# Antibody design against a carph-isopro domain-containing protein

The target, a carph-isopro domain-containing protein from Hyphomicrobiales (possibly a single domain of it): MSEKTSAEIVIDALGGLTKTAKALSACGKAVAISTVQGWKERGRIPEEYWAPLVVAGKESGVVFTPKDFMSPATAEAFGELPETAA

The starting antibody Fv, with each chain numbered sequentially: VH: EVQLQQSGPGLVKPSQTLSLTCAISGDSVSNDASLWNWIRQSPSRGLEWLGRTSYDSEWNNDYAVSVKSRITINPDTSKNQFSLQLNSVTPEDTAVYYCARGSLGYDPDGGGEGLDVWGQGTMVTVSS VL: QAVVTQPASVSGSPGQSITISCTGTSSDIGDDNPVSWYQQHPGKAPKLIIYEVSKRPSGISYRFSGSKSGNTASLTISGLQAEDEANYYCSSEGYEISFGGGTKVTVL

Folding the sequences together gives this model.
Amino acid sequence: MSEKTSAEIVIDALGGLTKTAKALSACGKAVAISTVQGWKERGRIPEEYWAPLVVAGKESGVVFTPKDFMSPATAEAFGELPETAA
Amino acid sequence: EVQLQQSGPGLVKPSQTLSLTCAISGDSVSNDASLWNWIRQSPSRGLEWLGRTSYDSEWNNDYAVSVKSRITINPDTSKNQFSLQLNSVTPEDTAVYYCARGSLGYDPDGGGEGLDVWGQGTMVTVSS
Amino acid sequence: QAVVTQPASVSGSPGQSITISCTGTSSDIGDDNPVSWYQQHPGKAPKLIIYEVSKRPSGISYRFSGSKSGNTASLTISGLQAEDEANYYCSSEGYEISFGGGTKVTVL
């Protein structure tokens, strides 16, 4: 229908709702699968989960940056800064 | 209408393996909107979640820390059921065991992660 | 492991409202984790009556309502009826599902 949101892209990169919830829980940020489903449906991931998702991504071979979680407008604003993996 | 029917022996000797099966009708064990759980209930510990299996592109298992070293939950797609094995049982494992479905759907007939369909329960006694 | 606490018993007369508390910590009840409530009559399996803190499954009476404030979730039963006499369990649903110890509701 429409383009994938940032939440959909991140969740798909980690292998779906269940694997995303499991990966976060393995990093010490326990989250219900239904909570991850809510992020996908709203199209955004709350900021408190961004750092845990970067860690979870590394464990799964997926590299996330802060811009991967942002709205397009916010990501565009940060596009004028050096994009260096921390 | 989704229904869960449990089967398995009600008496198990200490140190042996407790094995139970939950047969599903009205849903599929491989339905990626459903989570398939085992719970037990005893007077001393009340309700205790043991673990679950679910399908999301592949099979995923989650086990309670308290039993993680002894528990296995297996789906069986050909029979549309899922099983519980609990190894090295002691009298402290005596309980009524339930299987239950959690739902991930937004649909009003789904329960979120709430356990919206339960099996009838199986009383398992661990005794010599 | 997370421990959630419920009162052992609550009683009320027909037509009254009662409230059952489910208290945990900031890492279970106080986090964004869902909370569910179950009703269990003697000899029967638990029945889901509230999920995601305040939502009712289809077929559950509007007399049952749920809420959460801080580290405490609450189940309220309004218009208490004889058939409401049962045990009620809360659950916190993060990585593991954690059940409260249960509350016996007696209808006087």

All structures and outcomes here are computed predictions, and none has been checked by experiment.

## 1. Heavy L35→K

Heavy L35, in CDR-H1, packs against target I33. With lysine in its place, the design ranks lower than the starting sequence, which remains the parent sequence. The variant has no reliable pose, so its contacts are unknown. A charged amine is probably a poor neighbor for isoleucine's hydrocarbon side chain.

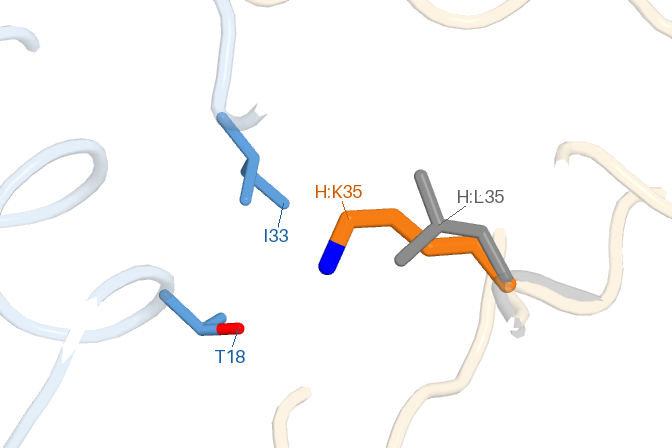
Heavy L35→K laid onto the parent's pose near target T18 and I33, with the old side chain gray, the new one orange and target residues blue. Only one of the repeated predictions is pictured each time, with dashes for its possible hydrogen bonds; some don't hold up in repeat predictions, and the text doesn't count them.

## 2. Heavy L35→N and heavy D56→L

Heavy L35 again starts against target I33, while heavy D56, in CDR-H2, hydrogen-bonds to the backbone of target L17 and T18. Together the replacements give a predicted loss, and neither is kept. The antibody cannot be placed with confidence. One change makes a greasy contact polar and the other removes a hydrogen-bond acceptor, so either could be responsible.

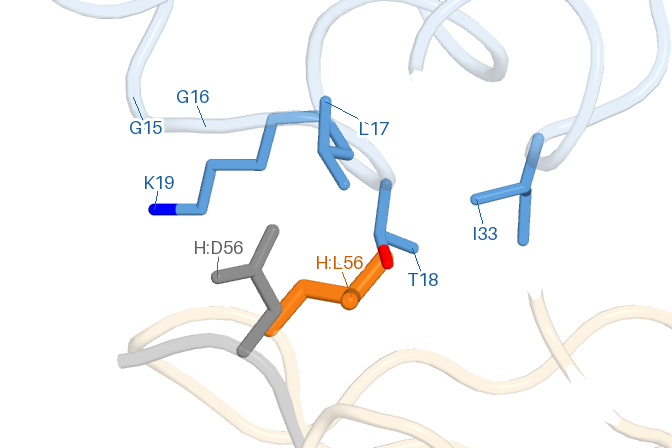
Heavy D56→L laid onto the parent's pose beside target L17, T18 and K19.

## 3. Heavy R52→E

Heavy R52, in CDR-H2, only grazes target I33. Reversing its charge is predicted to be deleterious, and arginine stays. No dependable pose emerges, and so faint an original contact does not explain the loss.

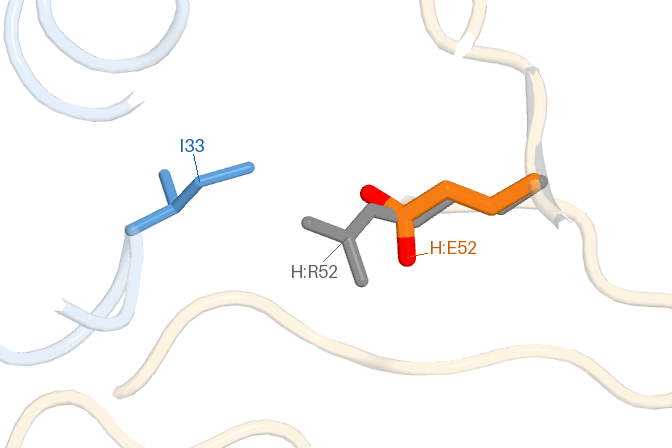
Heavy R52→E laid onto the parent's pose near target I33.

## 4. Heavy A33→R and heavy N60→F

Heavy A33, in CDR-H1, has no consistent contact with the target, and heavy N60, in CDR-H2, packs against target T18. This design ranks far higher and becomes the parent sequence.

Heavy R33 also lacks a steady partner, but heavy F60 lies against both target T18 and K19. A broad ring can cover threonine's methyl group and the hydrocarbon stem of lysine. That makes F60 a plausible source of the gain, although this design cannot separate the two replacements.

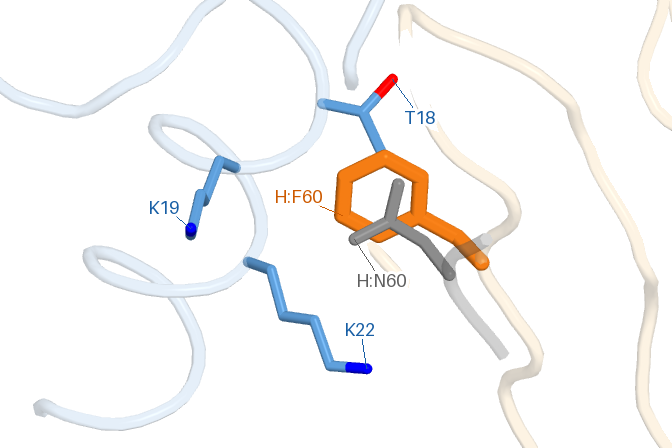
Heavy N60→F with target T18, K19 and K22.

## 5. Heavy R33→Q and light P34→N

Heavy R33 has no stable target contact, whereas light P34, in CDR-L1, rests on target A32. The result is a large predicted loss, and both replacements are dropped. The pose is too uncertain to read. Losing proline may loosen the loop and remove a nonpolar contact, but the arginine could matter too.

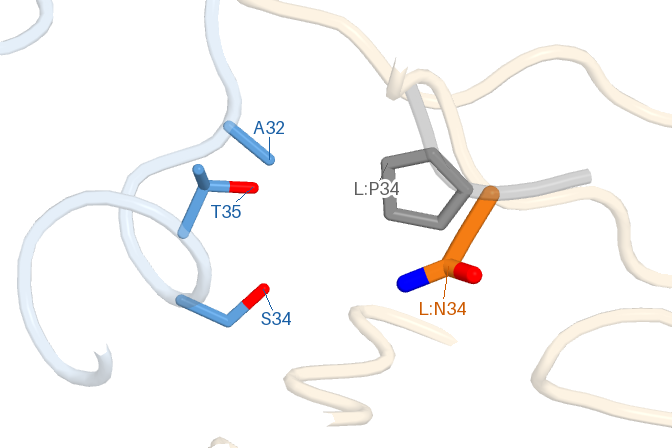
Light P34→N with target A32, S34 and T35.

## 6. Heavy F60→D

Heavy F60 covers target T18 and K19. Aspartate at this position ranks far lower, so the parent sequence stands.

Heavy D60 still packs on target T18 and forms a salt bridge with K19, and heavy R33 gains one with target E41. However, heavy D56 loses a hydrogen bond to target T18, and light D31 loses its salt bridge with target K29. The new charge pairs apparently cannot compensate for the missing ring and these lost contacts.

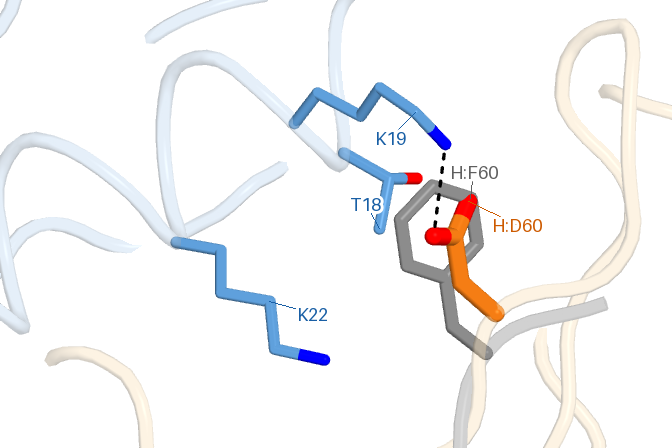
Heavy F60→D with target T18, K19 and K22.

## 7. Heavy D56→F and heavy G105→D

In the parent sequence, heavy D56 packs against target T18 and hydrogen-bonds to both its backbone and its side chain. Heavy G105, in CDR-H3, just brushes target Q37. The pair is predicted to be strongly deleterious and is discarded.

There is no trustworthy pose. Phenylalanine cannot reproduce aspartate's hydrogen bonds, and replacing glycine may strain the loop, but their effects cannot be told apart.

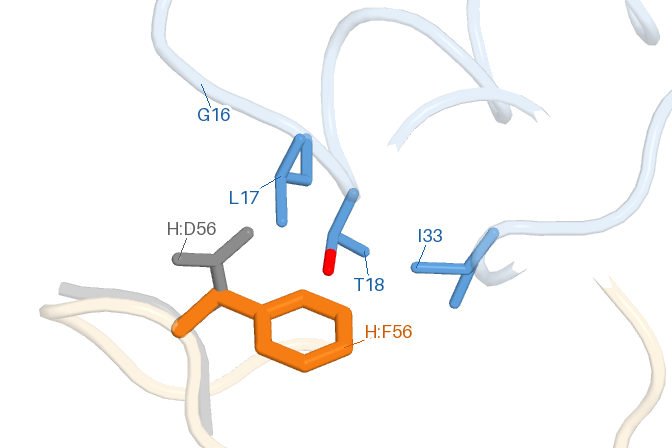
Heavy D56→F laid onto the parent's pose near target G16, L17, T18 and I33.

## 8. Heavy F60→S

Here serine replaces the heavy-chain ring that lies on target T18 and K19. A large predicted loss follows, and F60 is retained.

Heavy S60 hydrogen-bonds to target T18, and the pose shifts. Heavy D56 gives up its hold on T18 and packs on target L17, while heavy R52 meets target I33 and heavy R33 pairs with target E41. Serine seems too small to support the parent's arrangement.

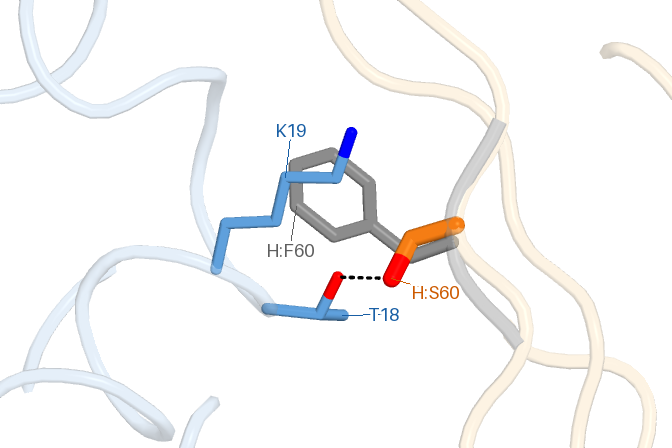
Heavy F60→S with target T18 and K19, the old binder laid onto the new pose.

## 9. Light Y95→R

Light Y95, in CDR-L3, packs against target A21, K22, S25 and I33, and its backbone hydrogen-bonds to that of target V31. The arginine design ranks far below the parent sequence and is set aside.

Light R95 packs only on target A30. Light D32 gains a backbone hydrogen bond to target T35, but heavy L35 leaves target I33 and heavy E113 stops packing on target A32. Tyrosine probably fills a space that helps seat both antibody chains, a role that a flexible, charged side chain fills poorly.

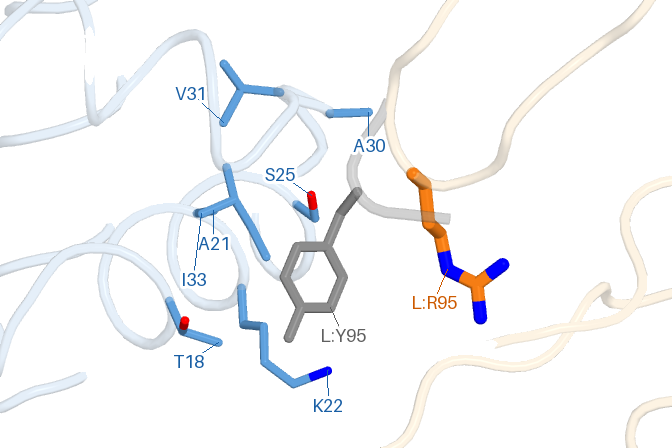
Light Y95→R with target A21, K22, S25, A30, V31 and I33.

## 10. Heavy D56→L

Heavy D56, which packs on and hydrogen-bonds to target T18, is now replaced alone. Leucine is predicted to be strongly deleterious, leaving the parent sequence unchanged.

No convincing pose is found. Target L17 and T18 lie at the start of a helix, where exposed backbone NH groups suit a carboxylate. Leucine is close to aspartate in shape but cannot accept hydrogen bonds, which is the likely problem and may also contribute in designs 2 and 7.

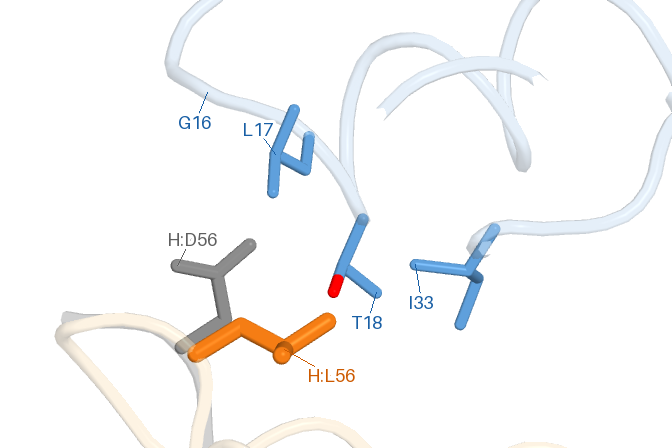
Heavy D56→L laid onto the parent's pose near target G16, L17, T18 and I33.

## 11. Light G94→A

Light G94, in CDR-L3, makes only glancing contact with target V31 and A32. Adding a methyl group brings a predicted gain, and this design becomes the parent sequence.

Light A94 packs on target A30, and light N33 gains hydrogen bonds to the backbone of target A30 and A32. Alanine may fill a small gap against this target loop while limiting backbone motion next to light Y95.

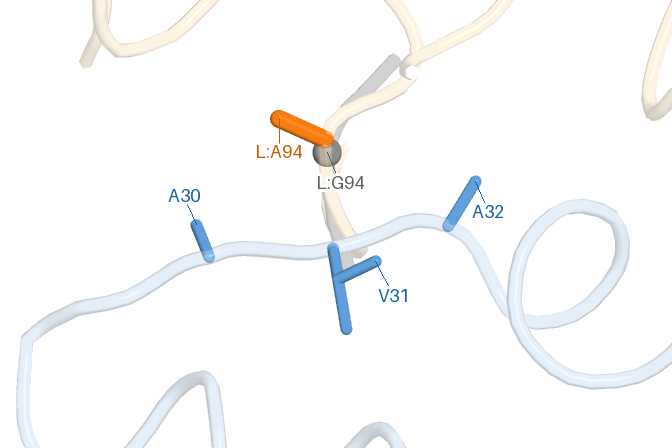
Light G94→A with target A30, V31 and A32.

## 12. Heavy F60→Q and light N33→Q

Heavy F60 sits on target T18 and K19, and light N33, in CDR-L1, hydrogen-bonds to the backbone of target A30 and A32. With glutamine at both positions, the design ranks far lower and is not carried forward.

Heavy Q60 touches the same residues as the ring did. Light Q33 keeps only the bond to target A30, and heavy G111 gains a backbone hydrogen bond to target S34. Designs 6 and 8 cast suspicion on the loss of F60, though neither replacement is isolated here.

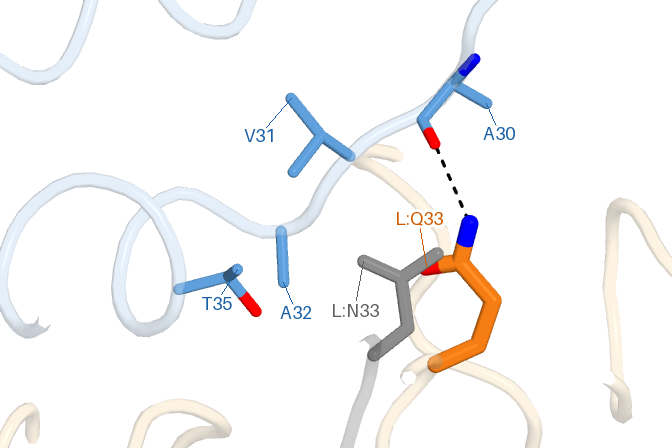
Light N33→Q with target A30, V31, A32 and T35.

## 13. Light Y95→K

Lysine replaces light Y95, which spans target A21, K22, S25 and I33 and bonds to the V31 backbone. The predicted loss is large, and tyrosine stays.

Light K95 packs only on target S25. Light D32 gains a salt bridge with target R42, and light E93 and A94 engage target A32. Meanwhile heavy L35 loses target I33, and heavy E113 loses its packing on A32 and its hydrogen bond to the I33 backbone. As with arginine, removing the ring appears to unseat the heavy chain's contacts.

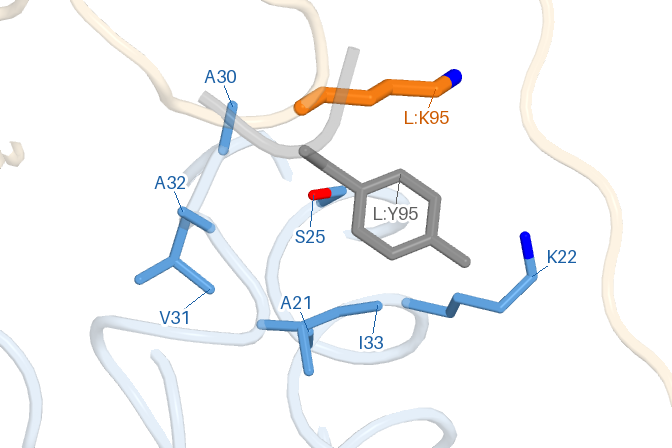
Light Y95→K with target A21, K22, S25, V31, A32 and I33.

## 14. Heavy F60→L

Heavy F60, packed on target T18 and K19, is exchanged for another hydrophobic residue. The design ranks far lower, so phenylalanine remains.

Heavy L60 touches both residues, and heavy E58 adds packing against target K19, so the contacts alone do not account for the drop. Taken with aspartate and serine, leucine suggests that the site favors a broad, flat ring and that hydrophobicity is not enough.

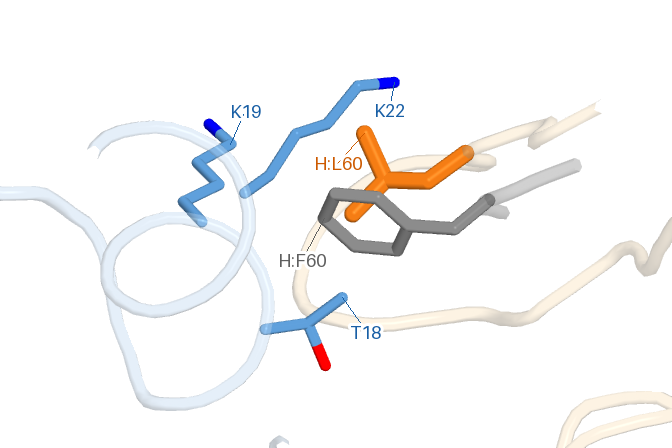
Heavy F60→L with target T18, K19 and K22.

## 15. Light N33→I

Light N33 hydrogen-bonds to the backbone of target A30 and A32. Isoleucine is predicted to be roughly neutral, and the parent sequence keeps asparagine.

Light I33 scarcely reaches target A30. Light D32 gains a hydrogen bond to target Y49, while light D31 loses its salt bridge with target K29. The asparagine's bonds thus seem dispensable, which makes them a doubtful explanation for the gain in design 11 and points further toward heavy F60 in design 12.

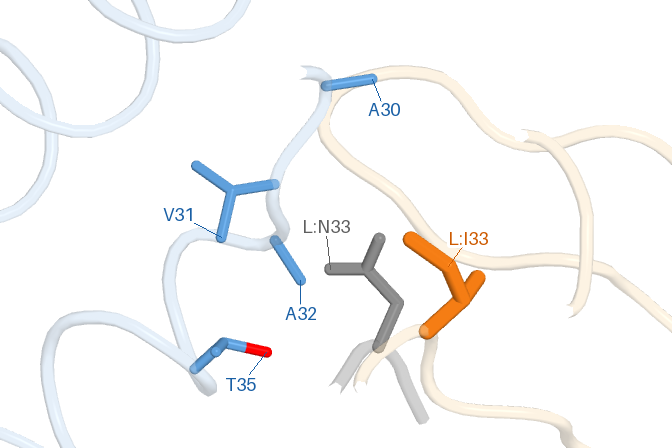
Light N33→I with target A30, V31, A32 and T35.

## 16. Light Y95→Q

Glutamine takes the place of light Y95, the ring lying against target A21, K22, S25 and I33. This replacement is predicted to be strongly deleterious and is not kept.

Light Q95 packs only on target S25. Light E93 gains packing on target A32 as heavy E113 loses it, and light N33 loses its bonds to the target backbone. Since glutamine is uncharged, positive charge cannot be the whole story at this position. The common factor is probably the missing aromatic surface.

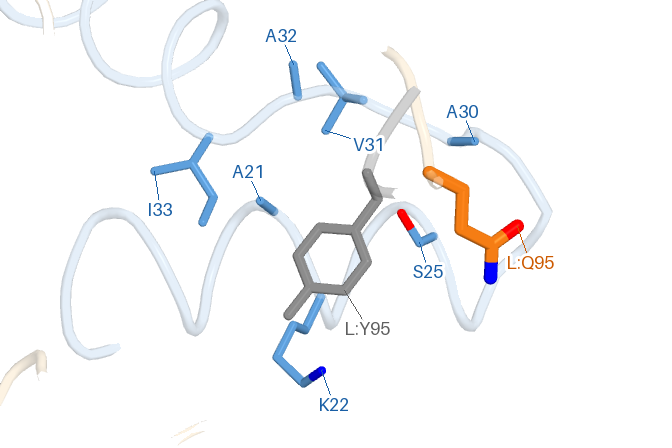
Light Y95→Q with target A21, K22, S25, V31, A32 and I33.

## 17. Heavy P108→Y

Heavy P108, in CDR-H3, is in only faint contact with target E41. The tyrosine design ranks higher and becomes the parent sequence.

Heavy Y108 packs against target E41. The larger side chain probably reaches surface that proline leaves uncovered, although a change in loop flexibility could also contribute.

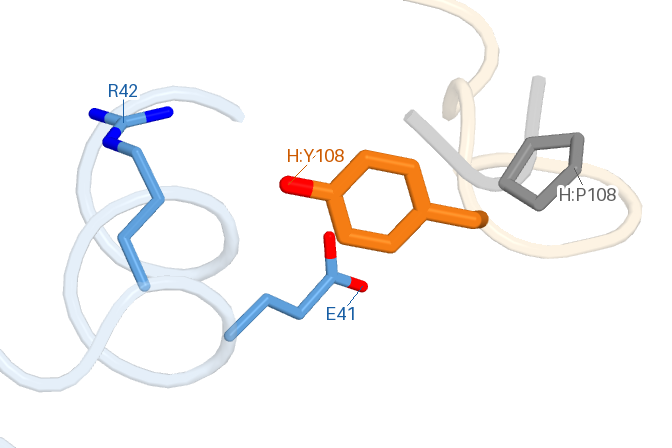
Heavy P108→Y with target E41 and R42.

## The best design and what the target wants

Design 17 is the best overall. It ranks far higher than the start, has a confidently predicted interface, and carries heavy A33→R, N60→F and P108→Y together with light G94→A.

Its sequence is: VH: EVQLQQSGPGLVKPSQTLSLTCAISGDSVSNDRSLWNWIRQSPSRGLEWLGRTSYDSEWFNDYAVSVKSRITINPDTSKNQFSLQLNSVTPEDTAVYYCARGSLGYDYDGGGEGLDVWGQGTMVTVSS VL: QAVVTQPASVSGSPGQSITISCTGTSSDIGDDNPVSWYQQHPGKAPKLIIYEVSKRPSGISYRFSGSKSGNTASLTISGLQAEDEANYYCSSEAYEISFGGGTKVTVL

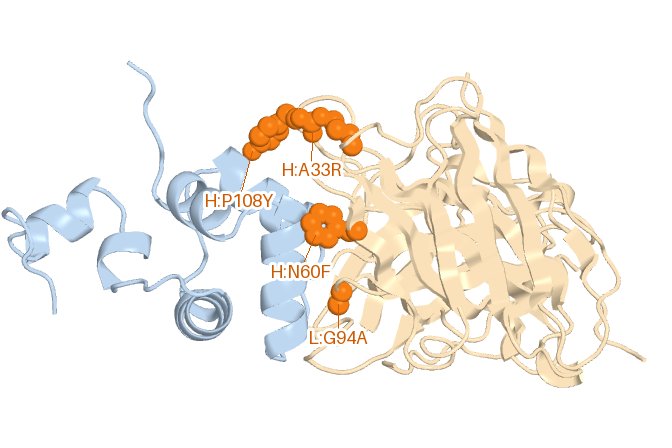
The whole final complex, with the target pale blue, the binder pale orange and the side chains that differ from the start as orange spheres.

The predictions favor aromatic rings at heavy 60, over target T18 and K19, and at light 95, against target A21, K22, S25 and I33. They also favor aspartate at heavy 56 to hydrogen-bond to target T18, and a nonpolar residue such as leucine at heavy 35 beside target I33. Further predicted gains come from turning faint contacts into packing, with light A94 on target A30 and heavy Y108 on target E41.

Heavy L104 and E113 hold target I33 and S34, and salt bridges join heavy E58, heavy D62 and light D31 to target K19, K22 and K29, respectively. None of these antibody residues is replaced in any design, so their importance is untested. The roles of heavy R33 and light P34 are unresolved, while light 33 tolerates isoleucine.

The predictions argue against trading either heavy F60 or light Y95 for a nonaromatic side chain, even one that brings a new salt bridge or hydrogen bond. They also disfavor a hydrophobic residue at heavy 56, lysine at heavy 35 and charge reversal at heavy 52.